# Mutating a nanobody against a DUF35 domain-containing protein

The starting design is a 118-residue nanobody (VHH) that sits against a DUF35 domain-containing protein from Actinomycetes, mainly through its CDR2. All structures and binding effects described here are computed predictions, and none has been measured.

Target sequence: MQFRVDTDGMTFIVGGIRGVMDFETKVQVLDKSSGVPLFDVDVMAVLTGERPEQLTVRVVGQPSGIEIGTRVRFRDLSARTWEMGDRHGVSFKASRVEPWTAGRSSGDGKAA

Starting nanobody: QVQLQESGGGLVQPGGSLRLSCAASGSIFDFSIMGWYRQVPGKERELVATIINSIIRIFADSARGRFTISRGNAKNTVYLQMNNLKPEDTAVYYCWSRQDGPDSGGTWGQGTQVTVSS

Folding the sequences together gives this model.
């Protein structure tokens, strides 16, 4: 079951970007519905007044316009609880990751 | 062994507020996932709110905007602040915790009754 994460008051800083590969087979993992490669984005998540935490967000398609050390926003950030035999966990995904631009949604500044 | 103890339930009028508390006891201090489910008799338990680590929060649509979830100074305590309560919020509220570890299968509290009476 998927649940929308409340991102109000949160900041996300990129720490890493990598393609999702099956650990044993080294085959790239694709999104089931689109067939597009999946990527994992490691971020430091910060909620105002709280200690920062690291989390990994899986996104569909190669992220563009972001790099390590920059602030980003996620579109449709969600959490999914999963169970597999005796194992449990939480995974995070978003439909898109994009640069967080100060002041607005209108693009400005220098394109790199 | 972890045990969860809920408190703060009771009877409240529509539009009122309640604050639920859940305290975990045992030898484990790293409670990665804690949250609240509720159950109306004859229905399945449903998620209300979850907090992952200290700051990642998840709300059911019915709770979003009305409820908040937070941890206490000790990471083994979680609070659910419920505002603008409605009769449909009447349920038994269960604290739930899952420890990330080899023996983690999750732990449920005994539940606390919340009744919103019009």
């Amino acid at each position: 079951m998927q649940f929308r994460v409340d991102t109000d008051g949160m900041t996300f800083i990129v720490g890493g970007i990598r393609g999702v590969m099956d650990f044993e087979t080294k085959v790239q993992v694709l999104d089931k519905s689109s067939g597009v490669p999946l990527f994992d984005v490691d971020v430091m998540a910060v909620l105002t007044g709280e200690r920062p935490e690291q989390l990994t967000v899986r996104v569909v398609g190669q992220p563009s316009g972001i790099e390590i050390g920059t602030r980003v926003r996620f579109r449709d950030l969600s959490a999914r609880t999963w169970e597999m035999g005796d194992r449990h966990g939480v995974s995070f995904k978003a439909s898109r990751v994009e640069p967080w631009t100060a002041g607005r949604s209108s693009g400005d500044g220098k394109a790199a | 062994q972890v045990q969860l103890q809920e408190s703060g339930g009771g009877l409240v009028q529509p539009g009122g507020s309640l604050r639920l508390s859940c305290a975990a006891s045992g030898s484990i201090f790293d409670f990665s996932i804690m949250g609240w489910y509720r159950q109306v008799p004859g229905k399945e338990r449903e998620l209300v709110a979850t907090i992952i680590n200290s700051i990642i929060r998840i709300f059911a649509d019915s709770a979003r905007g009305r409820f908040t979830i937070s941890r206490g100074n000790a990471k083994n305590t979680v609070y659910l602040q419920m505002n603008n309560l409605k009769p449909e919020d009447t349920a038994v509220y269960y604290c739930w915790s899952r420890q990330d570890g080899p023996d983690s299968g999750g732990t449920w509290g005994q539940g606390t009754q919340v009744t919103v009476s019009s």

Numbering is sequential along each chain rather than by an antibody scheme. Binder I52, I55, I56 and I58 meet a largely hydrophobic surface that includes target F3, V5, M10, A45, L47, L55, V90 and F92. Binder N53 hydrogen-bonds to target E53, R57 pairs with target D6, and R98 in CDR3 rests against target H88.

Each variant is made from the incumbent, the best design so far, and compared with it. Mutations always refer to the binder.

## R57K

R57K, in CDR2, is predicted to bind far worse. The arginine forms a salt bridge and a backbone-to-backbone hydrogen bond with target D6, bonds to the D8 backbone and leans on target L47. With lysine, no reliable pose emerges. Since the charge is preserved, arginine's reach and its branched, hydrogen-bonding guanidinium group probably matter.

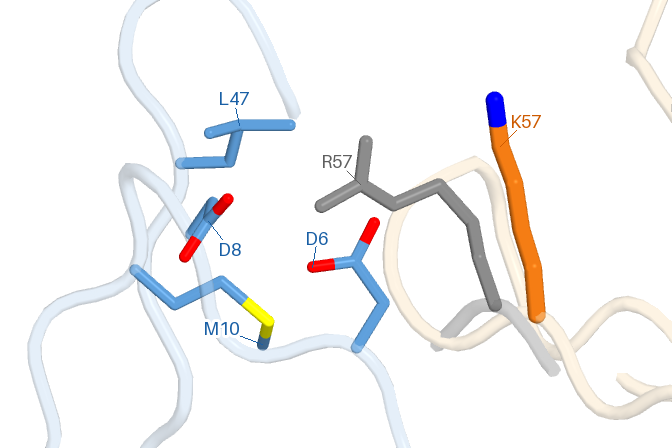
R57K near target D6, D8 and L47, with the old side chain gray, the new one orange and target residues blue. Dashes in these pictures mark polar contacts in a single prediction; the text counts only contacts that most of the models share.

## N53R + D100R

N53R + D100R outperforms the starting design in silico and becomes the incumbent. In CDR2, R53 replaces the asparagine's hydrogen bond to target E53 with a salt bridge and also reaches target F92. In CDR3, R100 meets target H88, whereas the aspartate had no lasting contact. Added positive charge plausibly suits this acid-bearing face, although neither mutation is tested alone.

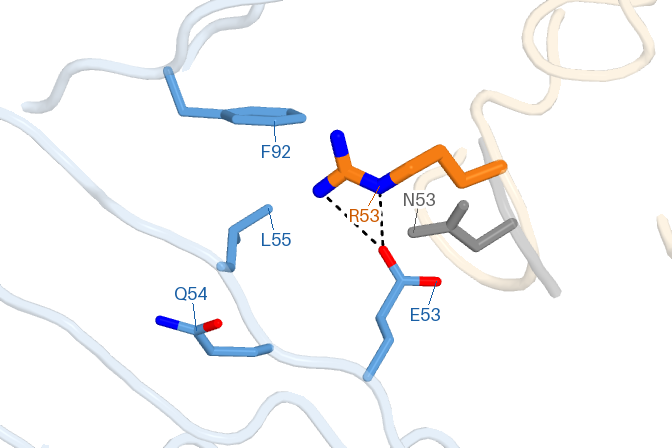
N53R beside target E53, L55 and F92.

## R57I + I58V + S104R

With R57I + I58V + S104R, the modelled interface deteriorates sharply and the binder cannot be placed reliably. Isoleucine cannot supply R57's salt bridge to target D6, valine shortens the side chain against target F3, and arginine adds bulk where S104 grazed target E83. Losing R57 could be enough to explain the result.

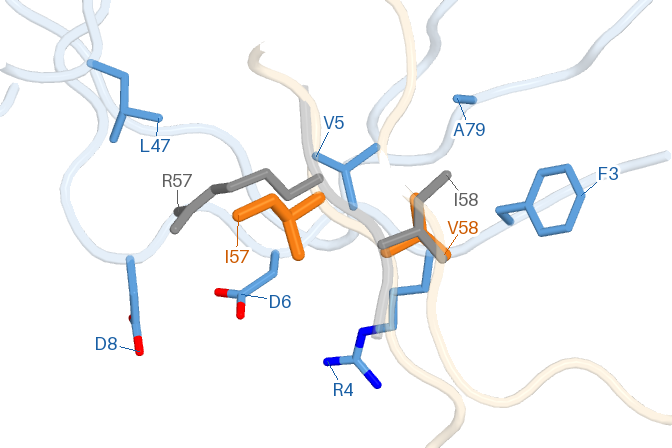
R57I and I58V near target F3, V5 and D6.

## R53H + I58P + R98Q + P102R

R53H + I58P + R98Q + P102R ranks far worse, with no dependable pose. It removes the arginines that bridge to target E53 (R53) and E83 (R98), while proline takes away a backbone NH near target F3. Binder P102 had no persistent contact to lose. The individual costs cannot be separated.

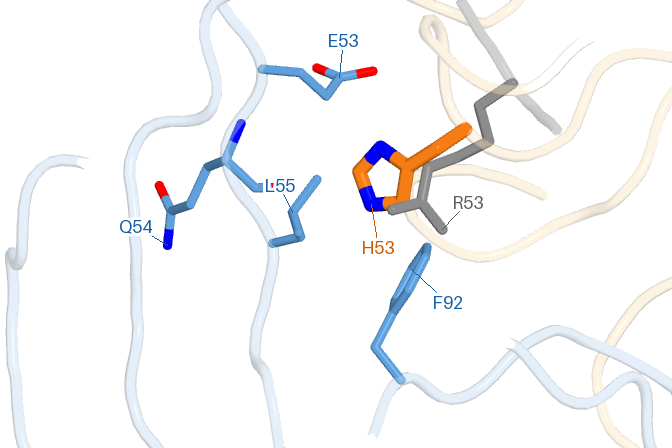
R53H beside target E53, L55 and F92.

## R53Y + I55L

The variant R53Y + I55L underperforms by a wide margin in silico, and its placement is uncertain. Tyrosine cannot form R53's salt bridge with target E53. Leucine remains hydrophobic but branches differently from I55, which nestles among target M10, A45, V46 and L47. Either charge or shape could be responsible.

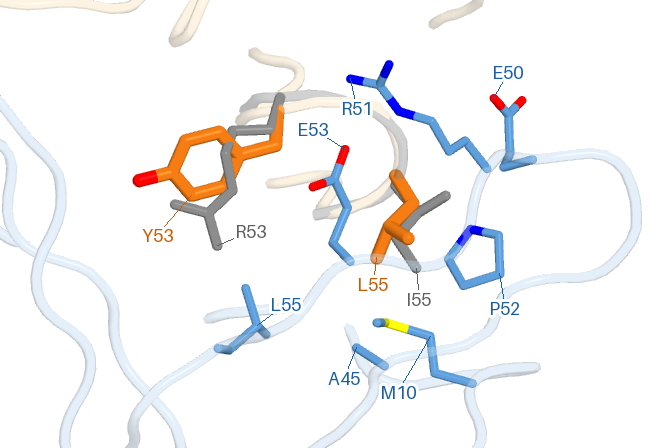
I55L and R53Y near target M10, A45 and E53.

## I52L

I52L, in CDR2, is predicted to bind worse. Leucine keeps the isoleucine's contact with target V90 and extends to F3, while the binder's framework L47 loses its own contact with F3. Binder I33, R53 and G101 gain contacts, so the interface does not clearly explain the decline.

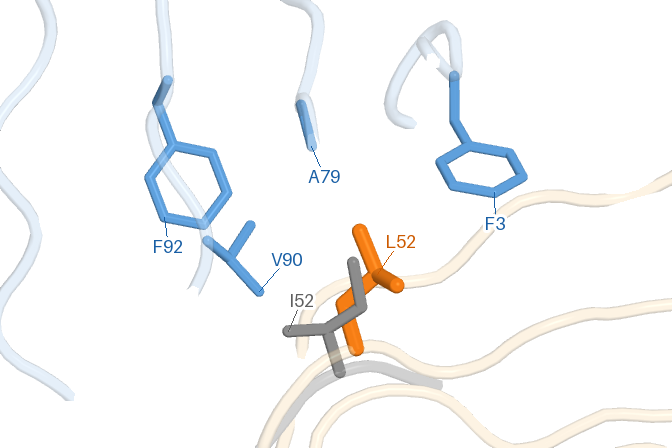
I52L among target F3, V90 and F92.

## S54G + Q99K + D103T + G105P

The modelled interface improves with S54G + Q99K + D103T + G105P, giving a new incumbent. In CDR3, T103 lies against target D86 and R87, where the aspartate had no stable contact. Removing a negative charge near D86 may help. Binder K99 and P105, like their predecessors, make no lasting contact.

In CDR2, G54 only brushes target E50, and the serine's backbone bond to target E53 is gone. Binder R53 trades its salt bridge for packing against that glutamate, while R57 engages target D6 more closely. The gain belongs to the set as a whole.

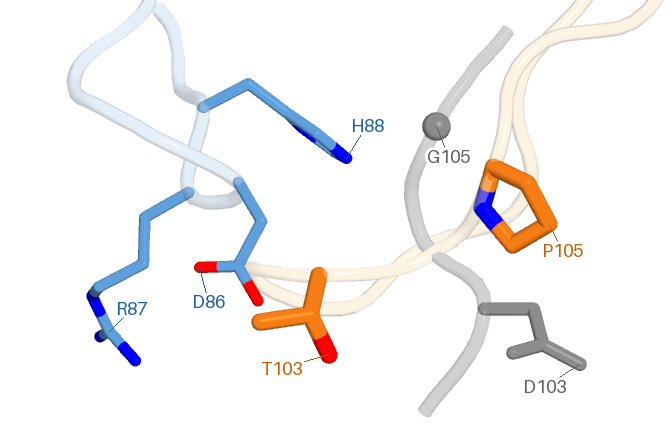
D103T and G105P near target D86, R87 and H88, with the old binder laid onto the new pose.

## R53N + R57D

R53N + R57D ranks far worse and yields no trustworthy pose. Position 53 reverts to the asparagine that the starting design accommodated, which points to R57D as the likelier cause. Aspartate puts a negative charge beside target D6 and D8, where arginine supplied a complementary one.

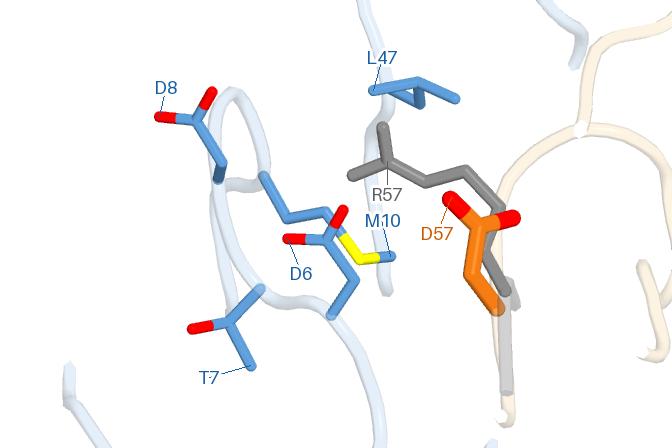
R57D near target D6, D8 and L47, with the variant laid onto the earlier design's pose.

## I52L in the T103 background

On the present incumbent, I52L ranks about the same and is not retained. The isoleucine's firm contact with target V90 gives way to light contacts with A79, T81 and V90. The effect of this mutation appears to depend on the surrounding sequence.

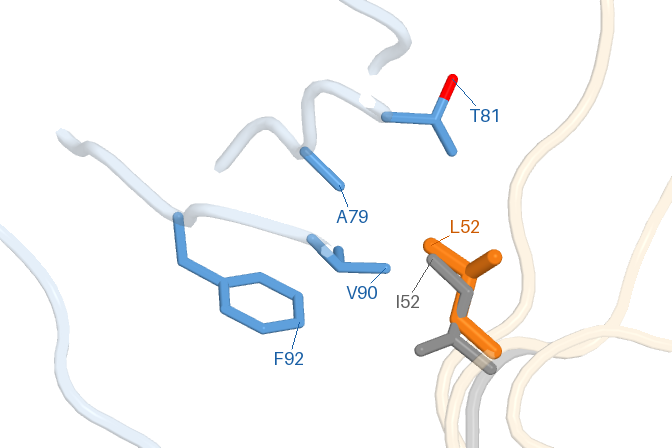
I52L near target A79, T81 and V90.

## R57Y + T103E

Predicted binding is far worse for R57Y + T103E, which has no credible pose. Tyrosine offers bulk and a hydroxyl but cannot replace the salt bridge to target D6. Glutamate at 103 also returns a negative charge to the vicinity of target D86, possibly compounding the loss.

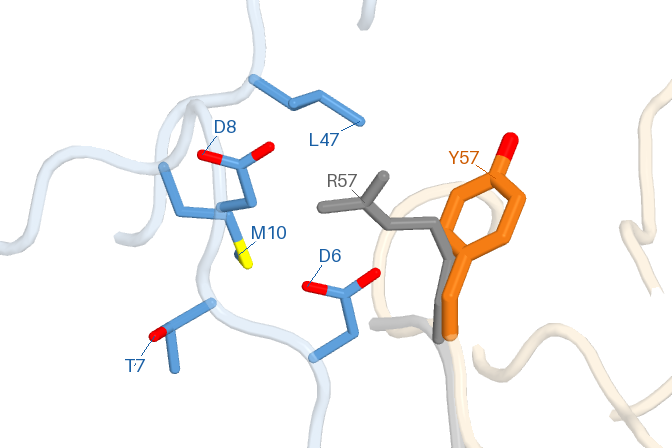
R57Y near target D6, D8 and L47.

## F29H + F59Y + R100S + S104G

F29H + F59Y + R100S + S104G underperforms heavily in silico. Binder R100 has by now formed a salt bridge with target E53, and S104 a backbone hydrogen bond with target H88. Neither replacement keeps a contact. Binder P102 also loses its backbone bond to H88 and T103 leaves target R87, although R53 regains its salt bridge.

In CDR1, H29 gives up only a faint contact with target R51, and in CDR2, Y59 meets target D6 as the phenylalanine did. Loosening of CDR3 is therefore the likelier explanation.

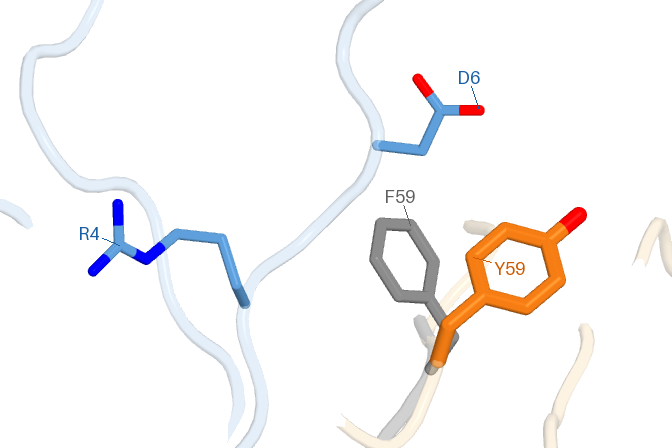
F59Y beside target R4 and D6.

## I33D

I33D, in CDR1, is predicted to bind better and is carried forward. The isoleucine only skims target V90, and the aspartate has no consistent target contact. The gain belongs to this mutation, but the contacts do not explain it.

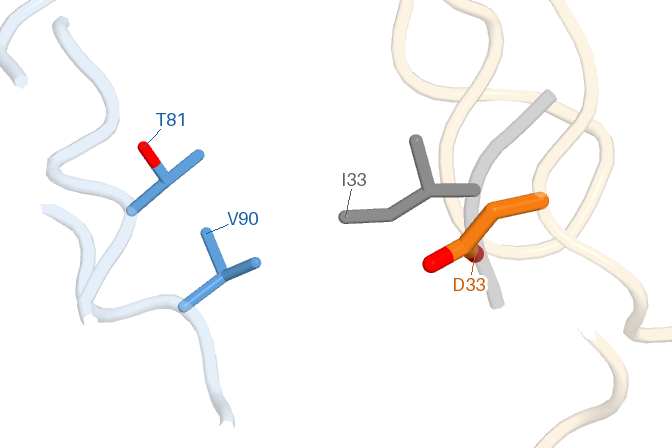
I33D near target T81 and V90.

## I56L + G101R

The modelled interface deteriorates with I56L + G101R. In CDR2, leucine keeps target F92 and gains M10 but loses the isoleucine's contacts with target V5 and L55. In CDR3, arginine merely grazes target H88, to which the glycine's backbone was hydrogen-bonded, and binder T103 loses target D86 and R87. Poorer fit in either loop could account for the result.

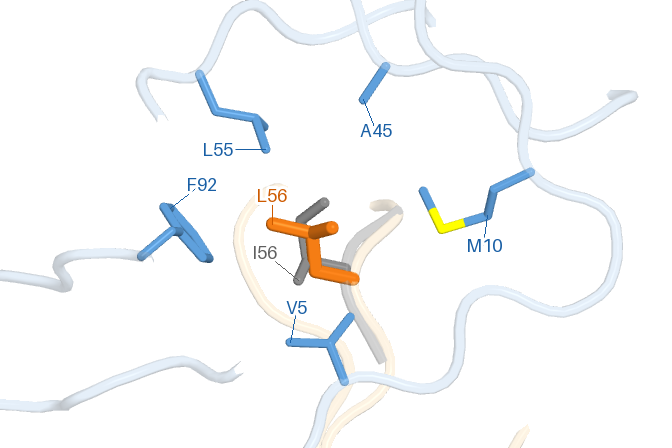
I56L among target V5, M10, L55 and F92.

## I28T + I52L + G106S

I28T + I52L + G106S ranks better and takes over as the incumbent. Positions 28 in CDR1 and 106 in CDR3 have no lasting target contact before or after, and L52 rests on target V90 much as isoleucine did. Framework K75 gains a contact with target E50, while binder F59 loses its firm contact with D6. The source of the gain is unclear, particularly as I52L alone did not help earlier designs.

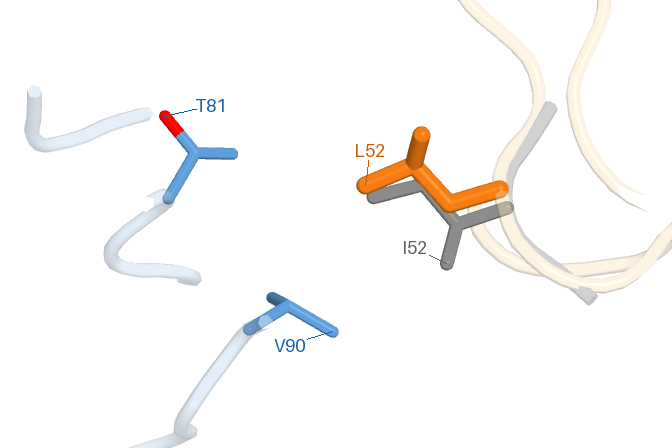
I52L beside target T81 and V90.

## R53T + R57K + I58L

R53T + R57K + I58L is predicted to bind far worse. Here K57 keeps the backbone pairing with target D6 but loses the salt bridge, the bond to D8 and the contact with target L47, again suggesting that lysine cannot stand in for arginine. Binder T53 hardly reaches target E53, and framework R71 loses its salt bridge with target E50. Binder L58 retains target F3 and V5 and adds A79, so it seems the least disruptive change.

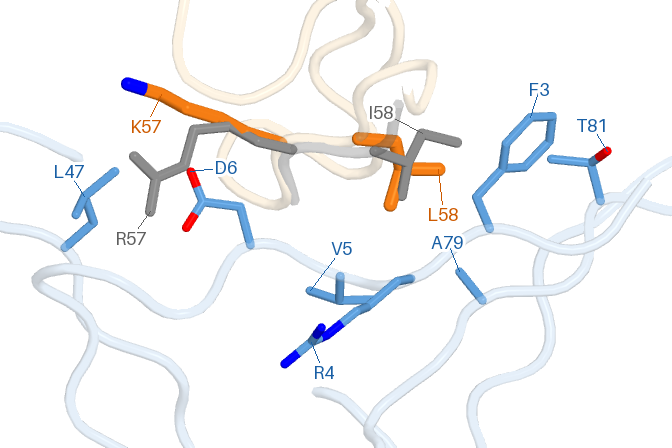
R57K and I58L near target F3, V5, D6 and A79.

## I55G

With I55G, the modelled interface deteriorates greatly. The isoleucine fills a site formed by target M10, A45, L47, E50 and E53, whereas glycine only brushes L47 and E50. The pose shifts, and despite some new contacts, binder L52, R53 and I56 lose target V90, E53 and V5, respectively. This side chain apparently helps seat the whole of CDR2.

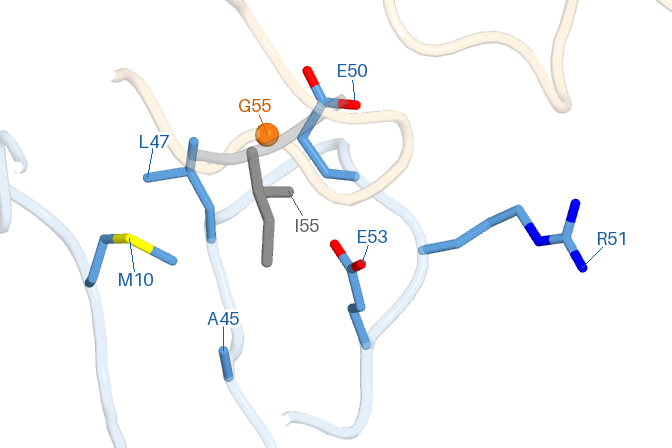
I55G near target M10, A45, L47 and E50.

## R98A + T103I

R98A + T103I falls far behind the incumbent in silico. Alanine cannot reproduce R98's hydrogen bond and packing with target H88, and binder G101 loses its backbone bond there too. Framework R64 and K75 also lose contacts. Binder I103 meets target R87 more firmly than threonine did, so truncating R98 is the more plausible, though unproven, cause.

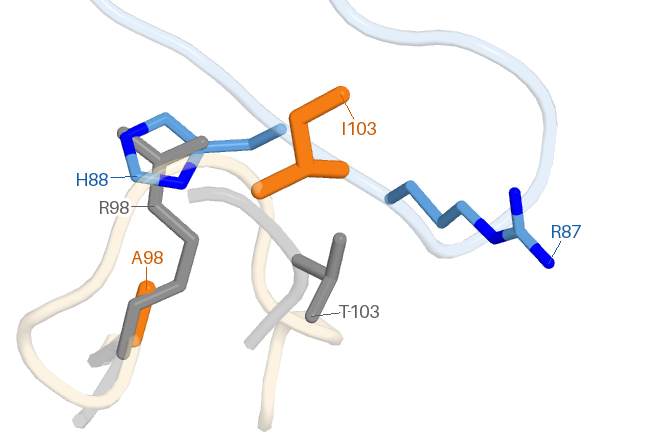
T103I and R98A near target R87 and H88, with the old binder laid onto the new pose.

## G54Q + R57L + F59L + R98H

G54Q + R57L + F59L + R98H ranks far worse, and no reliable complex is obtained. Binder G54 and F59 had only marginal contacts, whereas R57 and R98 bonded to target D6 and H88. Replacing both arginines probably weakens the hold of both loops.

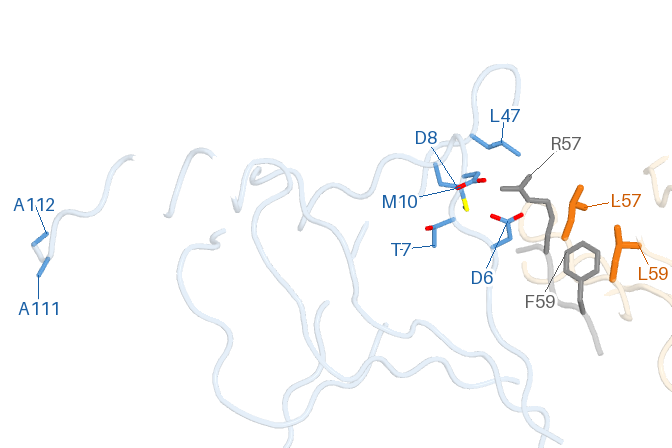
R57L and F59L near target D6, D8 and L47.

## F59Y

Predicted binding is essentially unchanged by F59Y, and the incumbent stays. Either ring only skirts target F3, R4 and D6, and the hydroxyl finds no evident partner. This supports the view that F59Y contributed little to the decline of the earlier variant containing it.

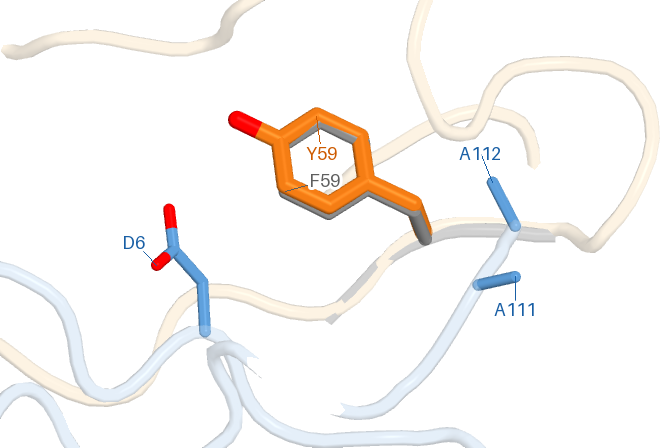
F59Y near target D6, A111 and A112.

## The resulting design

The best design carries I28T + I33D + I52L + N53R + S54G + Q99K + D100R + D103T + G105P + G106S. It ranks far better than the start, and its interface is predicted with confidence.

Final nanobody: QVQLQESGGGLVQPGGSLRLSCAASGSTFDFSDMGWYRQVPGKERELVATILRGIIRIFADSARGRFTISRGNAKNTVYLQMNNLKPEDTAVYYCWSRKRGPTSPSTWGQGTQVTVSS

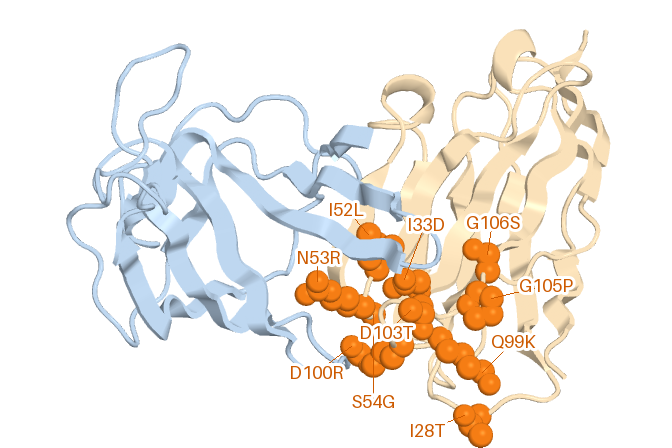
The final complex, with the target pale blue, the binder pale orange and side chains that differ from the start as orange spheres.

## What this target wants from a binder

The predictions favor a hydrophobic CDR2 core flanked by arginines. Binder R57 should pair with target D6 and the D8 backbone, as every variant replacing it, even with lysine, ranks far worse. Position 55 needs a substantial hydrophobic side chain against target M10, A45 and L47. Isoleucine is the best-supported choice there, at 56 against target V5, L55 and F92, and at 58 against F3 and V5. Position 52 accommodates isoleucine or leucine at target V90, depending on background, and 59 accepts phenylalanine or tyrosine.

Around this core, the models favor basic residues facing the target's glutamates: R53 and R100 at E53, and framework R71 and K75 at E50. They also favor a CDR3 that holds target H88 through R98 and the backbones of G101, P102 and S104, although this evidence comes from combined mutations. Aspartate is preferred to isoleucine at binder position 33, for reasons the contacts leave open.

The changes to avoid are replacing R57, emptying position 55 and, less certainly, disturbing CDR3 around target H88 or placing acidic side chains beside target D6 or D86.